Shaping a minibinder against an Amycolatopsis CBM2 domain-containing protein

An exposed tryptophan on a beta strand is the landmark of this site, which also offers an arginine, tyrosines, cysteines and several small polar side chains. The target is a CBM2 domain-containing protein from Amycolatopsis, possibly just one domain of it, and the binder is a helical miniprotein of 64 residues.

Target sequence: MAAVGLTTVAASPAAADTVTARYYAYLGTGGLWYIDPQLTVTAPATAKVGATESIEASFSMLWPPRFNEVPANELGNAWMSLQLEGAESKTLSVRKMTHPRLVPGEWVTFSGSAEYPYGTAGTVTFRPACFSLNSSIVFCPVGGQSVPIADTTQVS

Starting binder: KKLPDLDDEEELALVFQAVSQSGNEELIRKLFKVVGKGNIKKFREFVLSDPELKKILEEFFKRQ

A model of the two together, with the target as the first chain:
Amino acid sequence: MAAVGLTTVAASPAAADTVTARYYAYLGTGGLWYIDPQLTVTAPATAKVGATESIEASFSMLWPPRFNEVPANELGNAWMSLQLEGAESKTLSVRKMTHPRLVPGEWVTFSGSAEYPYGTAGTVTFRPACFSLNSSIVFCPVGGQSVPIADTTQVS
Amino acid sequence: KKLPDLDDEEELALVFQAVSQSGNEELIRKLFKVVGKGNIKKFREFVLSDPELKKILEEFFKRQ
């Protein structure tokens, strides 16, 4: 599969599960800050009704040049929301996300997981939604745009 | 008063998602500013006092 390299995004789970959209946040006296993060969701392709499964999620962004360098995992309250649709409709919060050393000017990735109990047979889609670095800076899609579906589970 | 008993991060995530998907630009910008003050108590006061936000949250929870 990956032999064709980067001609498609089906080569790897991260490439197939990764989407982007324009997000914004308010940075105090600096006004609105716009970014184009990469957002990844990994859910099981299939699940059984009644099963609890781990849903993995990450967001990647350019660490702003004006921010301080931050040691790995120093931020303890980053979170990312996922909007589940289809057989079930729910906002799932991925909390206490981990991160590498955050270096100004470099792309950085926050990662985490949440347990989700599938309750209804059918198709469940996962769309990334708002996320936060430290609960004081929240990024959301511009203009309420629907972020592309990043992953799907077929529940039986 | 409409919000379920959630911890602070879950509450923030639900409120922001509800307002974000509603498309109300004026309200989301107010939420950005209120959360930036770092005072969850003031955030909750704002959420409970704004009639448009109350309506948005009611519609959102019907769909969840």

Every structure and effect on binding here is a prediction model's presumably sensible guess, not a measurement. Each mutant is made from, and compared with, the best design so far, called the incumbent. Mutated positions always belong to the binder.

1. What does E to K at position 25 do? This helix 2 glutamate hydrogen-bonds to target Y24 and to the backbone of target G143. Result: The mutant ranks far worse and is dropped. It cannot be placed reliably on the target. Lysine reverses the charge and cannot accept hydrogen bonds, which probably undoes this polar attachment.

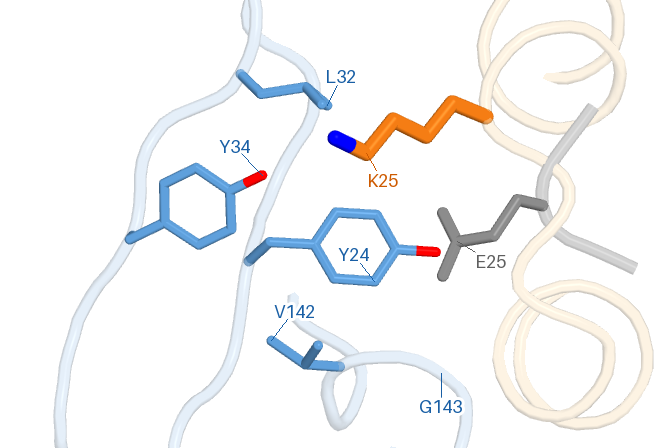
E to K at position 25, with the old side chain gray, the new one orange, and target residues including Y24 and G143 blue. These views use one predicted model apiece and draw its polar contacts as dashes; only those that persist from model to model count as bonds in the text.

2. How does F to W at position 60 fare, where the helix 4 phenylalanine only grazes target Q83 and T91? Result: Predicted affinity decreases sharply, so the incumbent stays. No trustworthy bound arrangement emerges. Such light contacts do not explain the loss, though the larger ring might disturb the binder's own packing.

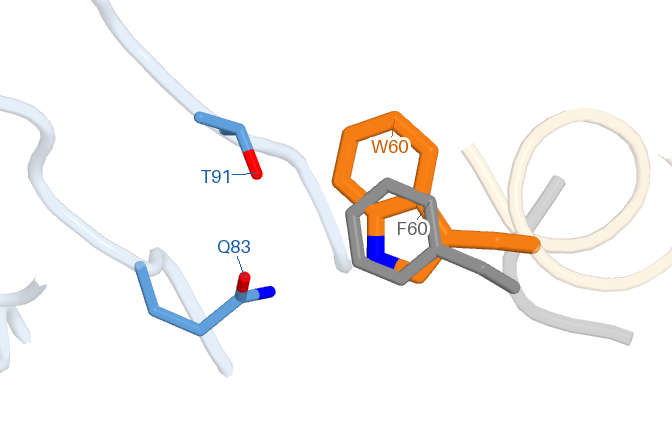
F to W at position 60, beside target Q83 and T91.

3. What follows from R to M at position 29, a helix 2 arginine that just brushes target L32 and Y34? Result: The predicted effect is about neutral, and the mutation is not kept. Methionine settles against target Y26 and L32, while binder E10 loses contact with target R95. The gain and the loss may cancel.

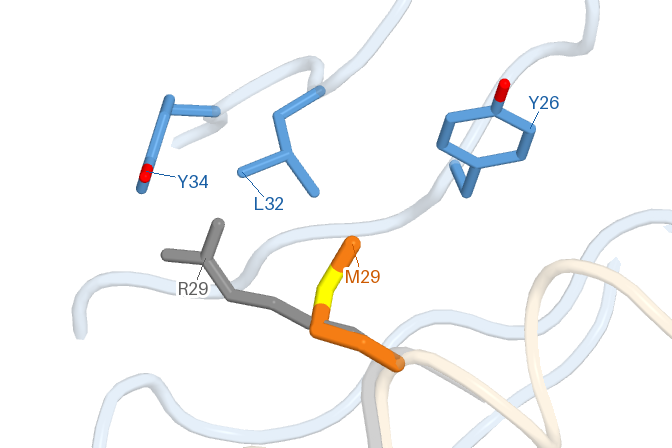
R to M at position 29, near target Y26, L32 and Y34.

4. What about L to F at position 12, where the helix 1 leucine rests on target S135? Result: The mutation is predicted to diminish binding greatly and is set aside. The ring keeps S135 and reaches target W79, and binder E9 gains contact with target R95. These additions do not account for the outcome; perhaps the rigid ring fits only with strain.

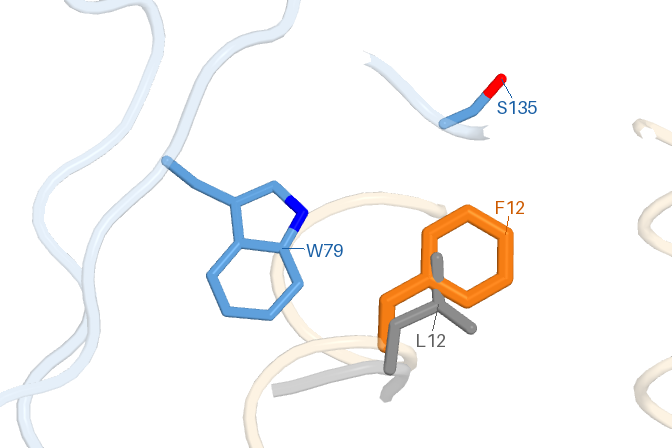
L to F at position 12, with target W79 and S135.

5. How does V to M at position 35 play out? The valine, on helix 2, nestles against target S136 and V138. Result: This mutant ranks far below the incumbent, which stands. Its placement is uncertain. A plausible reading is that the close approach to the target leaves too little room for a longer side chain.

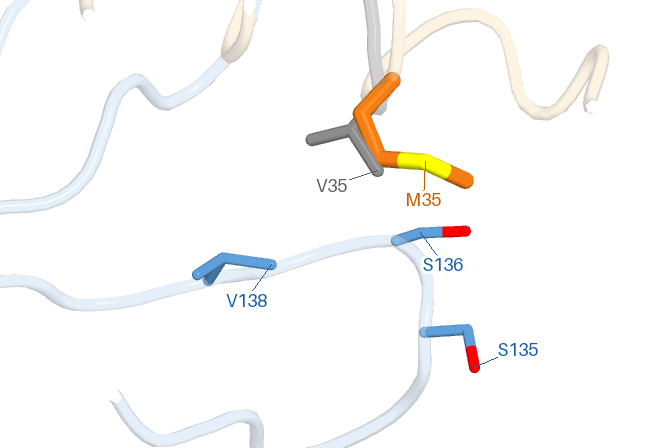
V to M at position 35, near target S135, S136 and V138.

6. What comes of R to K at position 63, a helix 4 residue whose backbone hydrogen-bonds to target S89? Result: Predicted affinity decreases, and arginine is retained. Lysine only skims S89, without the hydrogen bond. Elsewhere, binder I28 gains target C140 and binder E10 loses target R95. Since the charge is unchanged, a small shift of the binder's tail may be responsible.

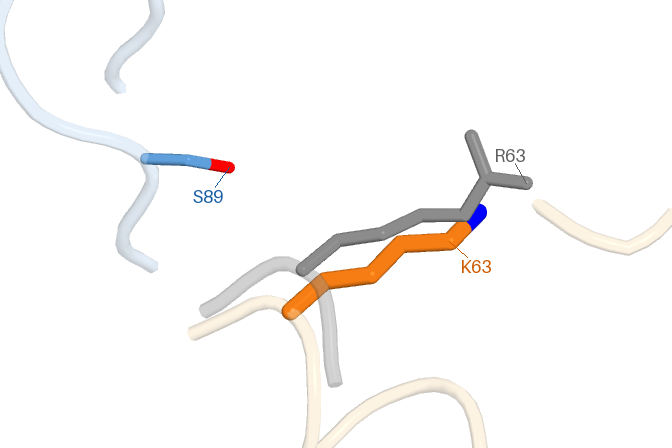
R to K at position 63, next to target S89.

7. What happens with E to D at position 9, where the helix 1 glutamate lies against target N77 and W79? Result: The ranking is essentially unchanged, so the incumbent remains. Aspartate keeps W79, gives up N77 and hydrogen-bonds to target S135, while binder E10 parts from target R95. The shorter acid seems to trade contacts of similar worth.

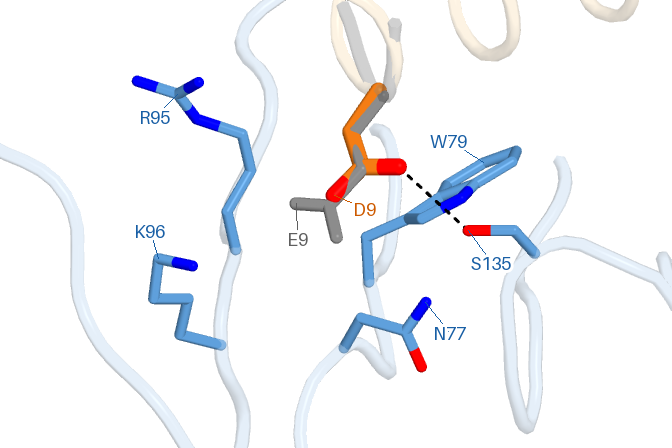
E to D at position 9, among target N77, W79, R95, K96 and S135.

8. What is the effect of F to E at position 32? This helix 2 ring sits against target Y24, A25, Y26 and C140. Result: The predicted effect is strongly negative, and phenylalanine stays. No convincing complex is found. Glutamate would remove the aromatic surface and bury a charge on a largely nonpolar patch, both probably costly.

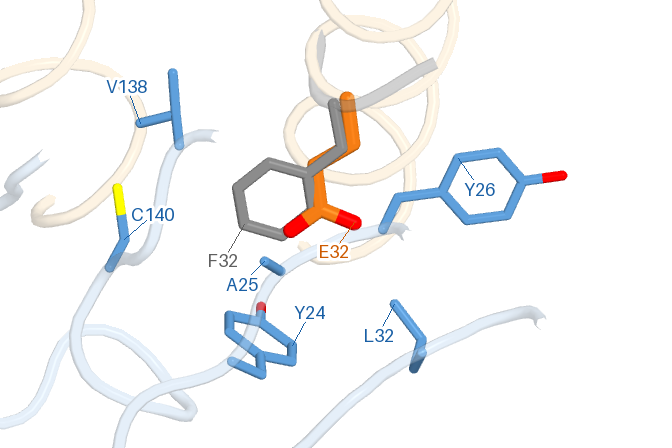
F to E at position 32, laid onto the incumbent's pose near target Y24, A25, Y26 and C140.

9. And V to E at position 35, replacing the valine that touches target S136 and V138? Result: Predicted affinity decreases steeply, and the mutant is discarded. As with methionine, the binder finds no dependable position. Both replacements are longer and lack valine's branch near the backbone, suggesting that shape matters, with charge a possible further penalty.

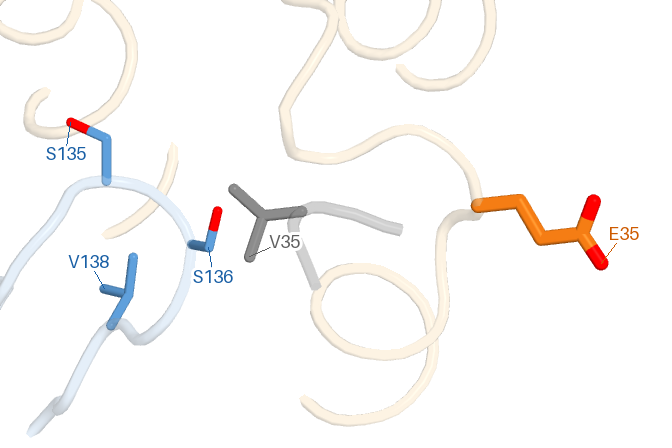
V to E at position 35, overlaid on the incumbent's pose with target S135, S136 and V138.

10. Where does K to I at position 33 lead, given that this helix 2 lysine lies along target Y26? Result: The mutant ranks much worse and is not carried forward. How it would sit on the target is unclear. Lysine can lay its flexible chain across a tyrosine ring while keeping its charge in water, which isoleucine presumably cannot imitate.

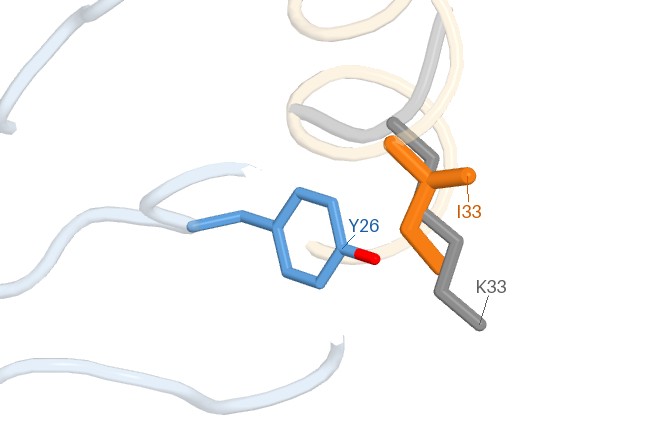
K to I at position 33, beside target Y26.

11. What does Q to N at position 17 bring? The helix 1 glutamine hydrogen-bonds to target Q83 and touches target T91. Result: The mutation is predicted to boost binding, and this mutant becomes the incumbent. Asparagine hydrogen-bonds to both Q83 and T91 and still rests on T91. Binder Q21 also gains a hydrogen bond to Q83, while binder E9 and L12 reach target R95 and W79, respectively. The shorter amide may let helix 1 seat more closely on the strands.

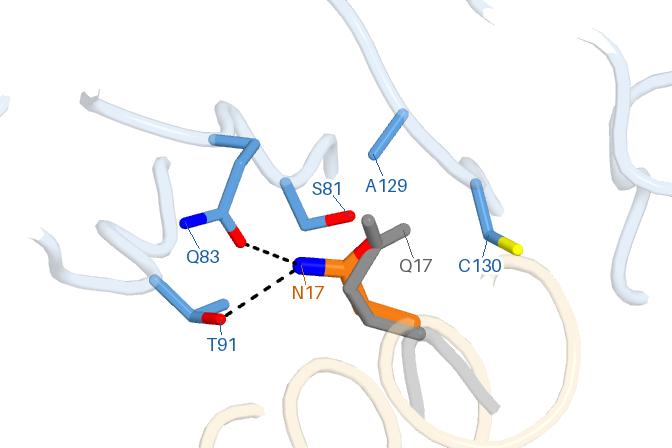
Q to N at position 17, with target S81, Q83, T91 and C130.

12. How does A to E at position 13 turn out, where the small helix 1 alanine lies against target W79? Result: It ranks far worse, so alanine is kept. Glutamate touches target W79 and S81, hydrogen-bonds to S81 and target S93, and forms a salt bridge with target R95. Binder E9 and N17 gain hydrogen bonds too. However, E9 loses W79 and R95, and binder E10 loses its salt bridge to R95. The new acid probably competes with its neighbors and pays heavily for shedding water in a tight space.

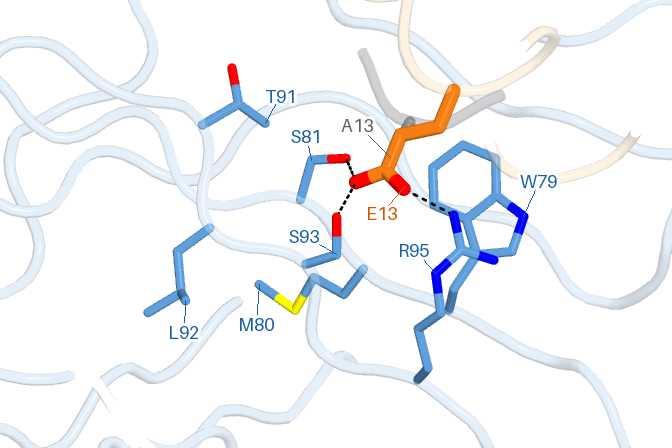
A to E at position 13, among target W79, S81, S93 and R95.

13. What of R to V at position 63, the arginine whose backbone bonds to target S89? Result: A large decrease in affinity is predicted, leaving the incumbent in place. The modelled complex is too uncertain to interpret. A backbone contact does not directly explain why both lysine and valine fall short, but arginine may help position the end of helix 4.

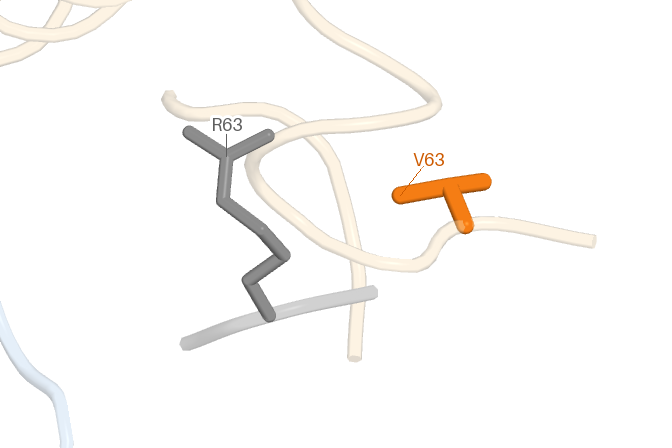
R to V at position 63, laid onto the incumbent's pose, with no target residue close enough to draw.

14. How does R to I at position 29 compare? In the current incumbent, this arginine leans on target Y26. Result: Predicted affinity increases, and the mutant, which also carries N17, takes over as incumbent. Isoleucine contacts target L32 instead, and binder I28 gains contact with target Y24. Methionine also reached L32, without benefit in the starting design, so isoleucine's compact branched shape or the presence of N17 may make the difference.

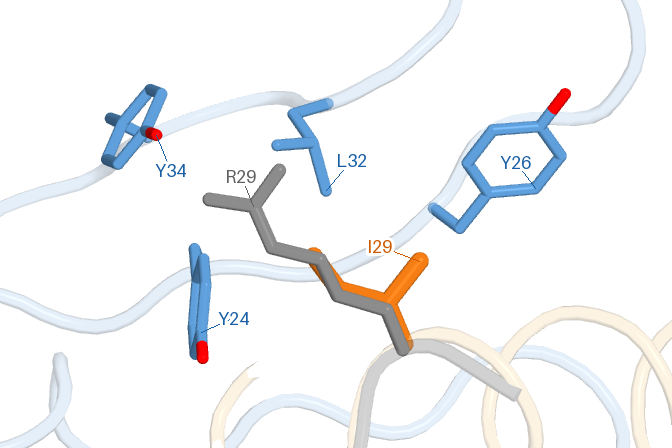
R to I at position 29, near target Y24, Y26, L32 and Y34.

15. What does F to Y at position 32 change, where the ring now meets target Y24, A25, Y26, V138 and C140? Result: The predicted effect is heavily negative, and the incumbent holds. Tyrosine hydrogen-bonds to the backbones of Y24 and V138 but leaves C140. Binder N17 gains contacts with target S81 and C130, whereas binder E9, L12 and F16 lose target K96, W79 and C130, respectively. Making room for the hydroxyl appears to shift the packing of helix 1.

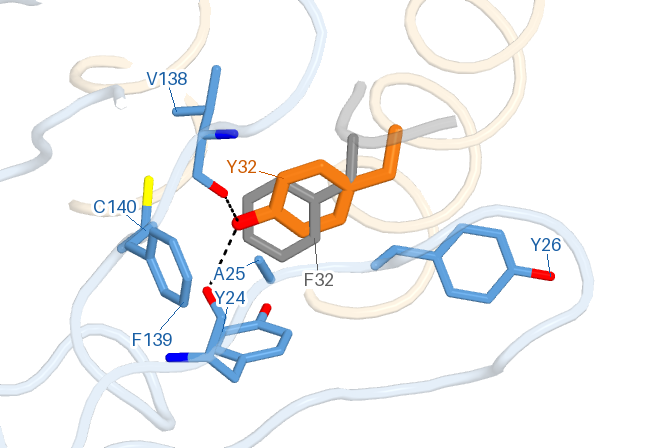
F to Y at position 32, with target Y24, A25, Y26, V138 and C140.

16. What happens on changing E to R at position 10, a helix 1 glutamate that lies against target R95 and forms a salt bridge with it? Result: The mutation is predicted to diminish binding severely and is rejected. No reliable binding arrangement is found. The likely cause is that an attractive charge pair becomes two repelling arginines.

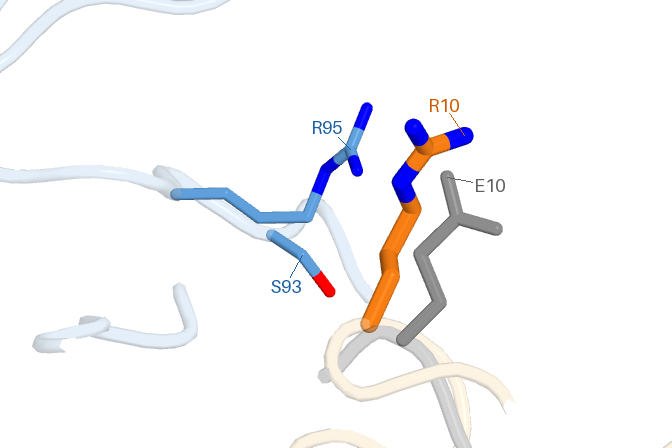
E to R at position 10, overlaid on the incumbent's pose beside target S93 and R95.

The best design overall carries Q to N at position 17 and R to I at position 29. It ranks far better than the start, and its interface is predicted with confidence.

Final binder: KKLPDLDDEEELALVFNAVSQSGNEELIIKLFKVVGKGNIKKFREFVLSDPELKKILEEFFKRQ

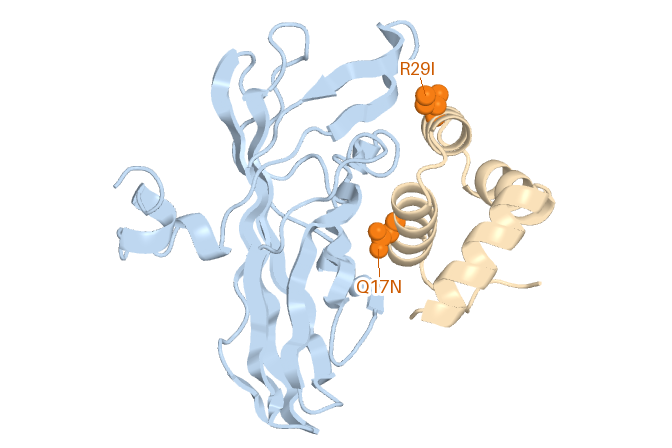
The whole final complex, with the target pale blue, the binder pale orange, and the changed side chains N17 and I29 as orange spheres.

What does this target want from a binder? Along helix 1 and the loop before it, the predictions favor acids facing the target's positive charges: binder D7 and E10 pair with target R95, and binder E9 with target K96, although aspartate is tolerated at position 9 in the starting design. Over target W79 they favor a small alanine at 13, with leucine at 12. A short amide at 17 suits target Q83 and T91, supported by binder Q21.

The nonpolar center is carried by binder F16 and F32, which together cover the target's Y24 to Y26 stretch, C130, V138 and C140. Around it, the predictions favor glutamate at 25, isoleucine at 29, lysine at 33 and compact valine at 35. Near the tail, phenylalanine at 60 and arginine at 63 are preferred over the replacements tried.

The predictions argue against reversing the charge at 10 or 25, placing acids at 13, 32 or 35, and enlarging the side chains at 12, 32, 35 or 60. Extra hydrogen bonds are not favored when they come at the expense of existing packing and charge pairs.